Interviewer: We start with an antibody Fv against a pyridoxamine 5'-phosphate oxidase family protein.

Target sequence: MKLTGVGNIVQIEGTCKEVLDKTEWVAIATCGESGPHLVATWGGYMRALKTEDSGILIIPAGYYNITEENLKKNPQVELLIASQKVQGTNTLGQGCCISGKGEVQTSGKYADLAKSKFSWARGALVITIEKINTQL

Starting design: VH: QVELVQSGAEVKKPGESLKISCKGSGYNFGDALVGWVRQAPGKGLEWMGIIIFYNSKTRYSPSFQGQVTISADKSISTAYLQWSSLKASDTAMYYCATSLAGSPILEYWGQGTLVTVSS VL: DIALTQPASVSGSPGQSITISCTGTSSDIKDYNLGSWYQQHPGKAPKLMIYDVNFRSSGVSNRFSGSKSGNTASLTISGLQAEDEADYYCSSTSFKRLSAVFGGGTKLTVL

Computed backbone of the complex, before any changes:
């Protein structure tokens, strides 16, 4: 499900852009009927799939079956990224939480991009960003 | 830390059945796949097949189709490799391995289970 | 059916760079994602070093790098150290075929 008329497009920039550029992992949380479901991907995978479309993050999708099923029922997704190499509020080290709506797309331009760079991918997990908060 | 712990070494006679296990911990394996890899003594790595935990779908290498059964119990994050009737040629080290980022790349490997089949 | 061909052995001296090749053969190679590399020390499980041609696995030294040209993937180890002495396997996967294949392995000796 895609939110329409929610407001301005939220882009990753500033400190959280620096975290994205350096993070080794991306944690991905979705809402399941039996509670939260957590998976991960490599930061390098997400960085490799950049798009000119504002407010969009793309992750190559392999066998994200539970994640995909959760998103069909409730598209809310939370990402957590972090790097000890980015200056935080009080010390070196910064995390960022990215909230939005997610969908696994097996066709279309984002899926085609993912398949072009990762031949094992069946598509793309596409995140439309709604909110970004720093985390310590 | 992601960890795959395999069941212990086995010494068996030809004709006996055997089921070995691979238990994952430190991560939710519900979106994972597990592959089984054979390494005969002094030989290279041979891919045997995979199972997808979500729906228990399996795919076997043609060399192993009908020779073994791969199964899983996703409630305890455990995959299994099973023989109904062992042969001496089944003597090998057996590894399980998994991918975590929704990719088929086998990043984490179990310690191996040595199966020895002799008269 | 696809086969991955590696040299049986390579050797080098401490501090040198060496390259291990892995060539896919057959028309089916286009269905496979060639470019993963595993290190195996005697008595140990394989360890993923390089995936998707040139990505290093977590904790792997930047002395290890991967590349690909046509149907040949290459693993390069710079600044050879005694600990690098091991067997090295290339691997390829196919999403379309839901399968994987390993090369025959290359024994690296550090002299």

How does it sit?

Designer: Numbering sequentially along each chain, heavy D31 hydrogen-bonds to target H37 and T67, while heavy G102 pairs backbone to backbone with target G62 and Y63. Light D52 hydrogen-bonds to target Y45 and W120, and both chains lean against target W42. Every structure and outcome here is computed, with nothing measured in an experiment.

Interviewer: What happens with heavy G102I/light D52T, in CDR-H3 and CDR-L2?

Designer: Predicted affinity decreases sharply. Branched side chains replace both the backbone-pairing glycine and the hydrogen-bonding aspartate. No reliable pose emerges, and this candidate cannot separate the two effects. The starting design stays.

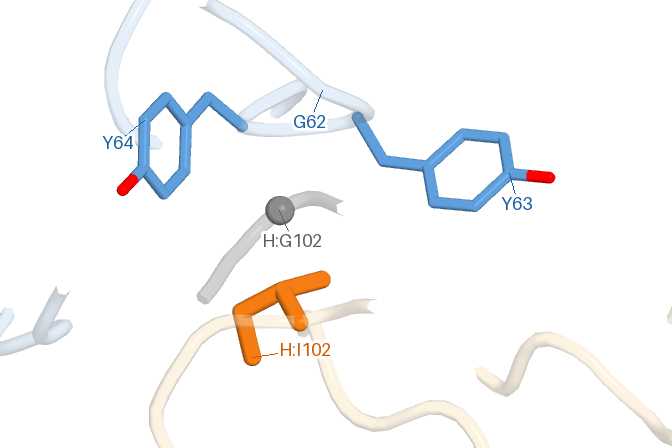
Heavy G102I is shown by target G62, Y63 and Y64, with the old side chain gray, the new one orange and target residues blue. Each close-up shows one of several predicted models, with close polar atoms joined by dashes; the description keeps to bonds found in a majority of the models.

Interviewer: And heavy G102F/light N33H, which also involves CDR-L1?

Designer: The pair is predicted to impair binding and is dropped. Phenylalanine may crowd target G62 and Y63, while histidine may disturb the contact of light N33 with target W120. With the pose uncertain, both ideas remain guesses.

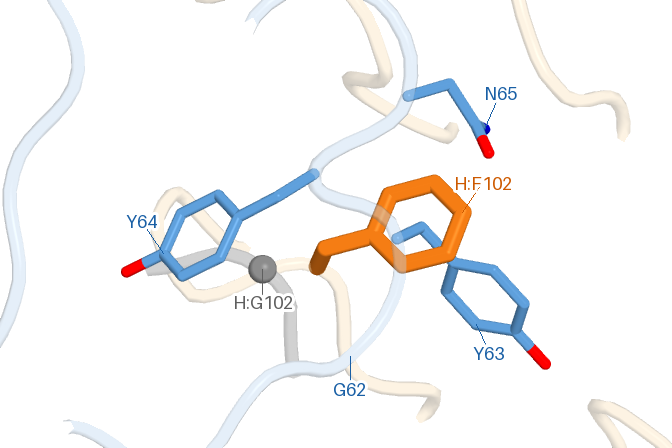
Heavy G102F is overlaid on the earlier design's pose, near target G62, Y63, Y64 and N65.

Interviewer: What does heavy A101S do in CDR-H3?

Designer: It decreases predicted affinity, so alanine stays. Serine keeps the backbone hydrogen bond to target Y64 and adds packing against target W42, while heavy Y108 reaches target W25. These contacts don't explain the decline, though partly burying a hydroxyl could carry a cost.

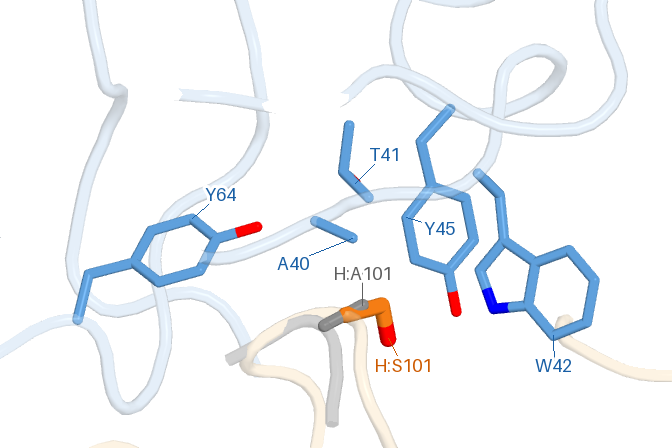
Heavy A101S appears among target A40, T41, W42, Y45 and Y64.

Interviewer: How about heavy Y27F, in CDR-H1?

Designer: Predicted affinity is essentially unchanged, and the mutation isn't kept. Tyrosine only grazes target V39 and A40, and phenylalanine makes no lasting contact, although heavy D31 picks up target Y63. The hydroxyl seems to matter little.

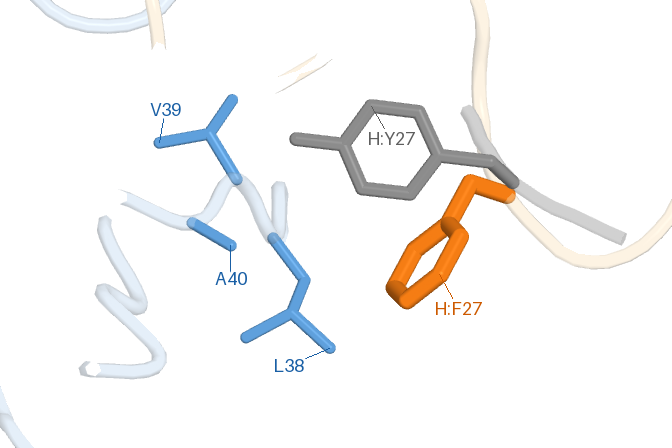
Heavy Y27F is drawn with target L38, V39 and A40.

Interviewer: And heavy Y27A, at the same position?

Designer: That is predicted to improve binding, and it becomes the best design so far. Alanine has no persistent target contact itself. However, heavy N28 now rests against target H37, heavy I105 meets target W42, and heavy E107 hydrogen-bonds to that tryptophan. Since phenylalanine changes little, removing the ring may be what lets the loops settle differently.

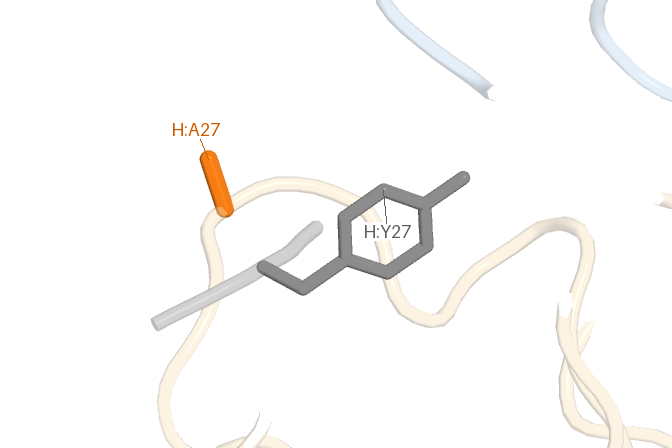
Heavy Y27A is shown with the two designs overlaid and no target residue near enough to draw.

Interviewer: Building on that, what about heavy E107T/light F95L, in CDR-H3 and CDR-L3?

Designer: Predicted affinity increases greatly, and both mutations join heavy Y27A in the best design so far. Threonine gives up the hydrogen bond to target W42 but still lies against it. Leucine retains target G62, Y63 and W120 while losing R122.

Elsewhere, heavy L100 gains target W42, heavy A101 shifts from target T41 to V39, and heavy L33 leaves target Y63. Heavy N28 trades target H37 for a hydrogen bond to the backbone of target L38. Smaller side chains, or one less charge beside a tryptophan, may allow a better fit, but neither mutation can take sole credit.

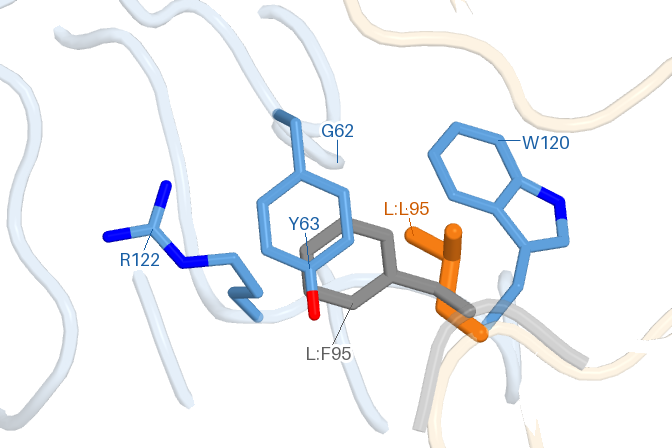
Light F95L is shown beside target G62, Y63, W120 and R122.

Interviewer: What does light D52L do to that design?

Designer: It is predicted to impair binding severely, so aspartate stays. Leucine is of roughly similar size but cannot accept hydrogen bonds from the hydroxyl of target Y45 or the ring NH of target W120. That is a plausible cause, though there is no dependable pose to check.

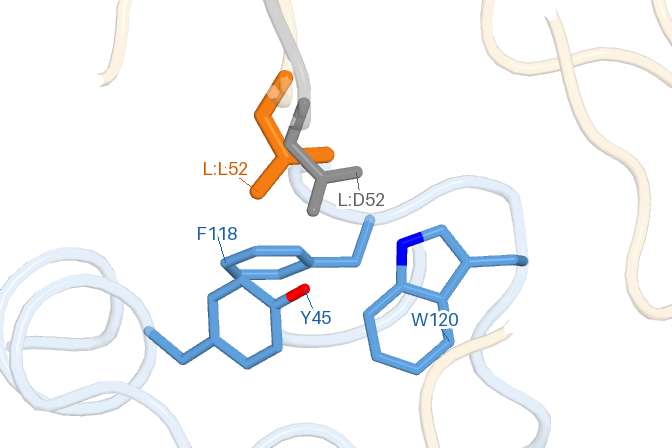
Light D52L appears with target Y45, F118 and W120.

Interviewer: And heavy G102L/heavy P104F, both in CDR-H3?

Designer: A large decrease in predicted affinity rules this candidate out. The glycine lies against the target backbone, and the proline rests on target W120. Enlarging both could crowd the site or reshape the loop, but the new arrangement is too uncertain to read.

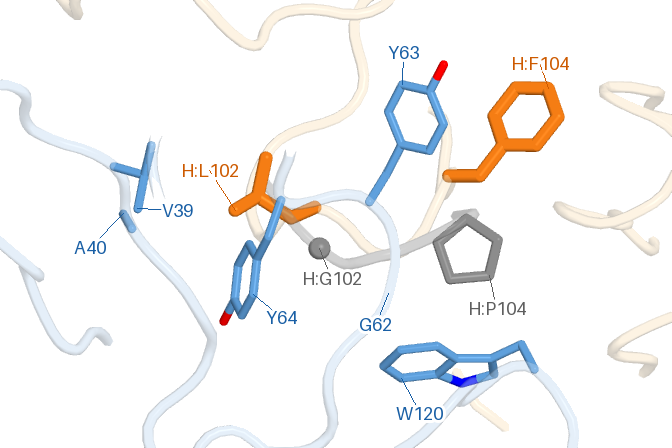
Heavy G102L/heavy P104F is drawn among target V39, A40, G62, Y63, Y64 and W120.

Interviewer: How does heavy L100I/light Y51W fare, pairing CDR-H3 with a framework position?

Designer: Predicted affinity stays about level, and neither is adopted. Isoleucine keeps target T41 and W42 and adds W25, while tryptophan covers target W42 and Y45 as tyrosine does. Heavy S103 gains a hydrogen bond to target Y45, but heavy G102 loses its bond to target Y63. Gains and losses may cancel.

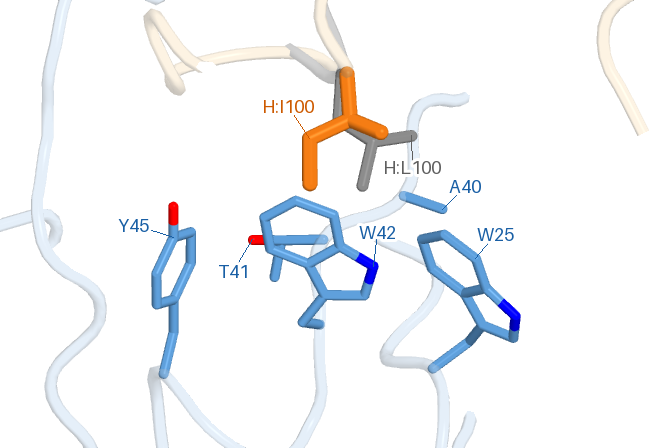
Heavy L100I is shown with target W25, A40, T41, W42 and Y45.

Interviewer: What about light Y32N/light N33V, in CDR-L1?

Designer: There is no appreciable change in predicted binding, so the best design so far stands. Either residue at light 32 just brushes target S119, and valine takes over the contact with target W120, suggesting that it needs no amide. Heavy N28 loses its hydrogen bond to target L38 without an evident net cost.

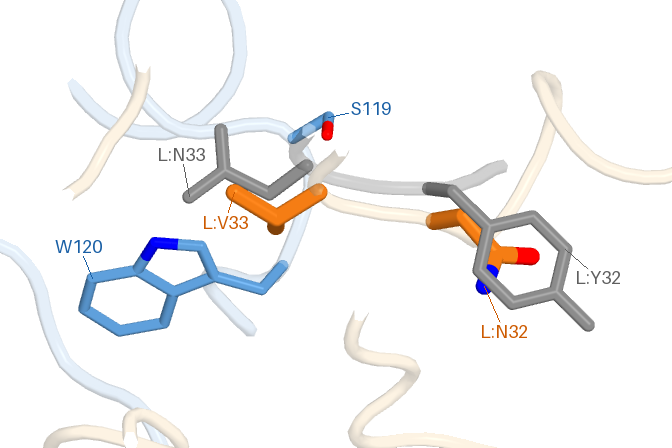
Light Y32N/light N33V appears beside target S119 and W120.

Interviewer: And light D52T by itself?

Designer: Predicted affinity decreases steeply, and the mutation is discarded. Threonine still hydrogen-bonds to target Y45 and touches F118, but loses the bond to target W120 and the packing against Y45. Hydrogen bonds from heavy N28 to target L38 and heavy Y54 to target E69 also disappear. Taken with the leucine result, this suggests that the site needs a carboxylate able to engage both donors at once.

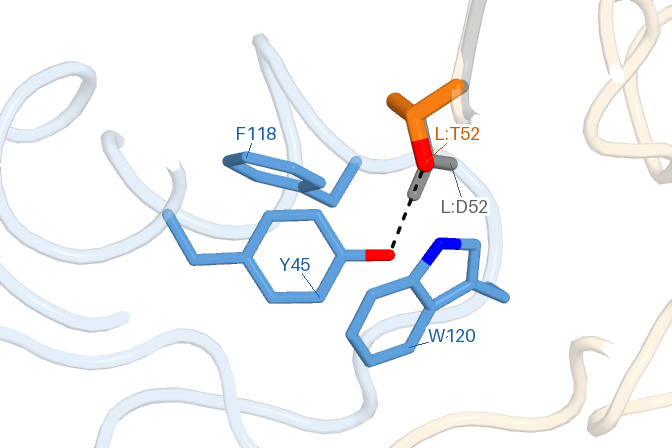
Light D52T is drawn with target Y45, F118 and W120.

Interviewer: What about heavy G102I alone?

Designer: It is predicted to impair binding strongly, so glycine remains. Isoleucine touches target W25, A40, T41, W42 and Y45, but the backbone pairing with target G62 and Y63 is gone. Despite some new packing elsewhere, heavy D31 also loses target V39 and its hydrogen bonding to T67. Glycine probably permits a close approach that added hydrophobic surface cannot replace, which fits the phenylalanine and leucine candidates too.

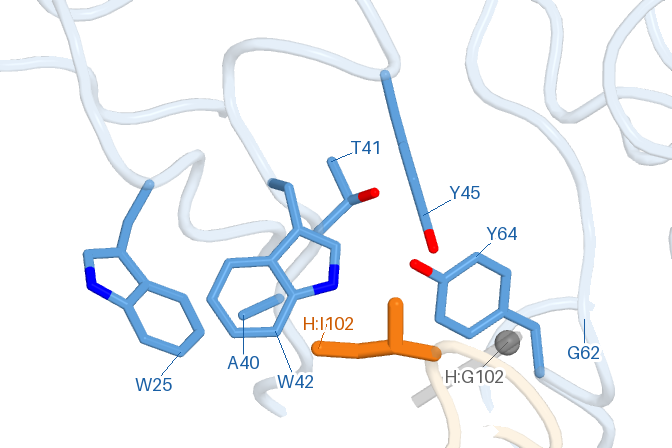
Heavy G102I is shown among target W25, A40, T41, W42, Y45, G62 and Y64.

Interviewer: How does heavy L100Y/light Y51W compare?

Designer: Predicted affinity decreases markedly, and the pair is set aside. Tyrosine meets target W25 and A40 instead of T41 and W42. Light W51 keeps target W42 and Y45, and light F55 gains that tyrosine, but light L48 loses target W42. Because light Y51W is tolerated alongside heavy L100I, the likely problem is the ring at heavy 100, alone or combined with the tryptophan.

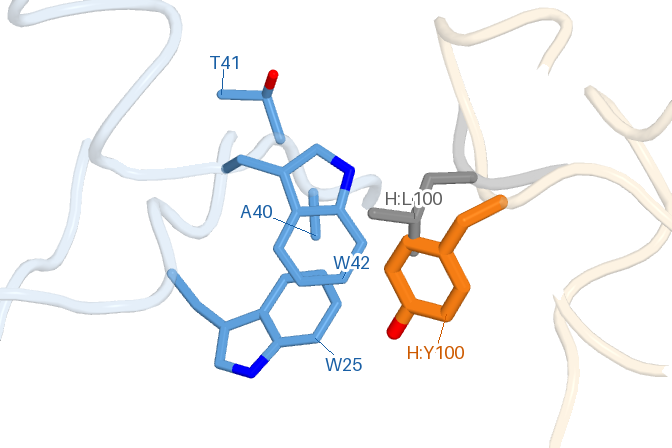
Heavy L100Y appears with target W25, A40, T41 and W42.

Interviewer: And heavy D31N/light D52L?

Designer: This candidate is predicted to impair binding greatly and isn't carried forward. It has no trustworthy pose. Asparagine removes the charge beside target H37 and the helix holding target N65 to T67. However, light D52L alone already causes a large decline, so the effect of heavy D31N is unknown.

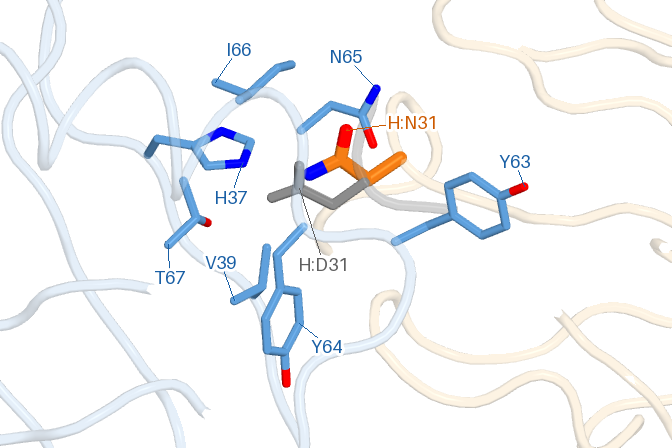
Heavy D31N is drawn among target H37, V39, Y63, Y64, N65, I66 and T67.

Interviewer: Which design comes out best overall?

Designer: Heavy Y27A/heavy E107T/light F95L, with predicted affinity far above the start and a confidently modelled interface.

Final sequence: VH: QVELVQSGAEVKKPGESLKISCKGSGANFGDALVGWVRQAPGKGLEWMGIIIFYNSKTRYSPSFQGQVTISADKSISTAYLQWSSLKASDTAMYYCATSLAGSPILTYWGQGTLVTVSS VL: DIALTQPASVSGSPGQSITISCTGTSSDIKDYNLGSWYQQHPGKAPKLMIYDVNFRSSGVSNRFSGSKSGNTASLTISGLQAEDEADYYCSSTSLKRLSAVFGGGTKLTVL

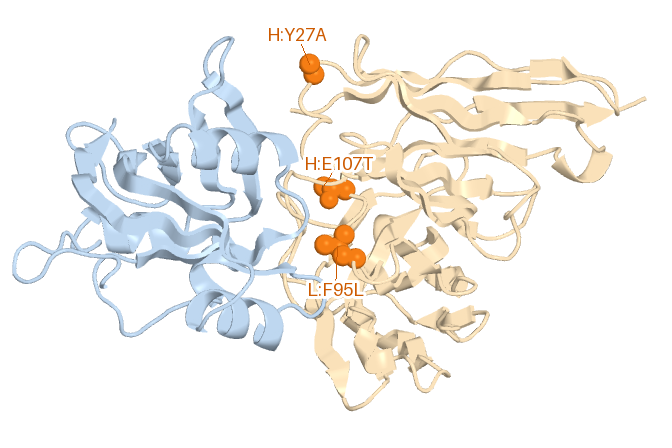
The whole final complex shows the target in pale blue, the binder in pale orange and the side chains that differ from the start as orange spheres.

Interviewer: So what does this target want from a binder?

Designer: The predictions favor glycine at heavy 102, for backbone pairing with target G62 and Y63, and aspartate at light 52, to bridge target Y45 and W120. Heavy D31 supplies a further hydrogen-bond network, though no candidate isolates its importance.

Around those positions, they favor moderately sized side chains: leucine or isoleucine at heavy 100 against target W42, and threonine at heavy 107 together with leucine at light 95 against the target's aromatic rings. At heavy 27, alanine is preferred to a ring, while light 32 and 33 appear tolerant. They argue against bulk at heavy 102, leucine or threonine at light 52, tyrosine at heavy 100 alongside light W51, and extra packing gained at the expense of the central hydrogen bonds.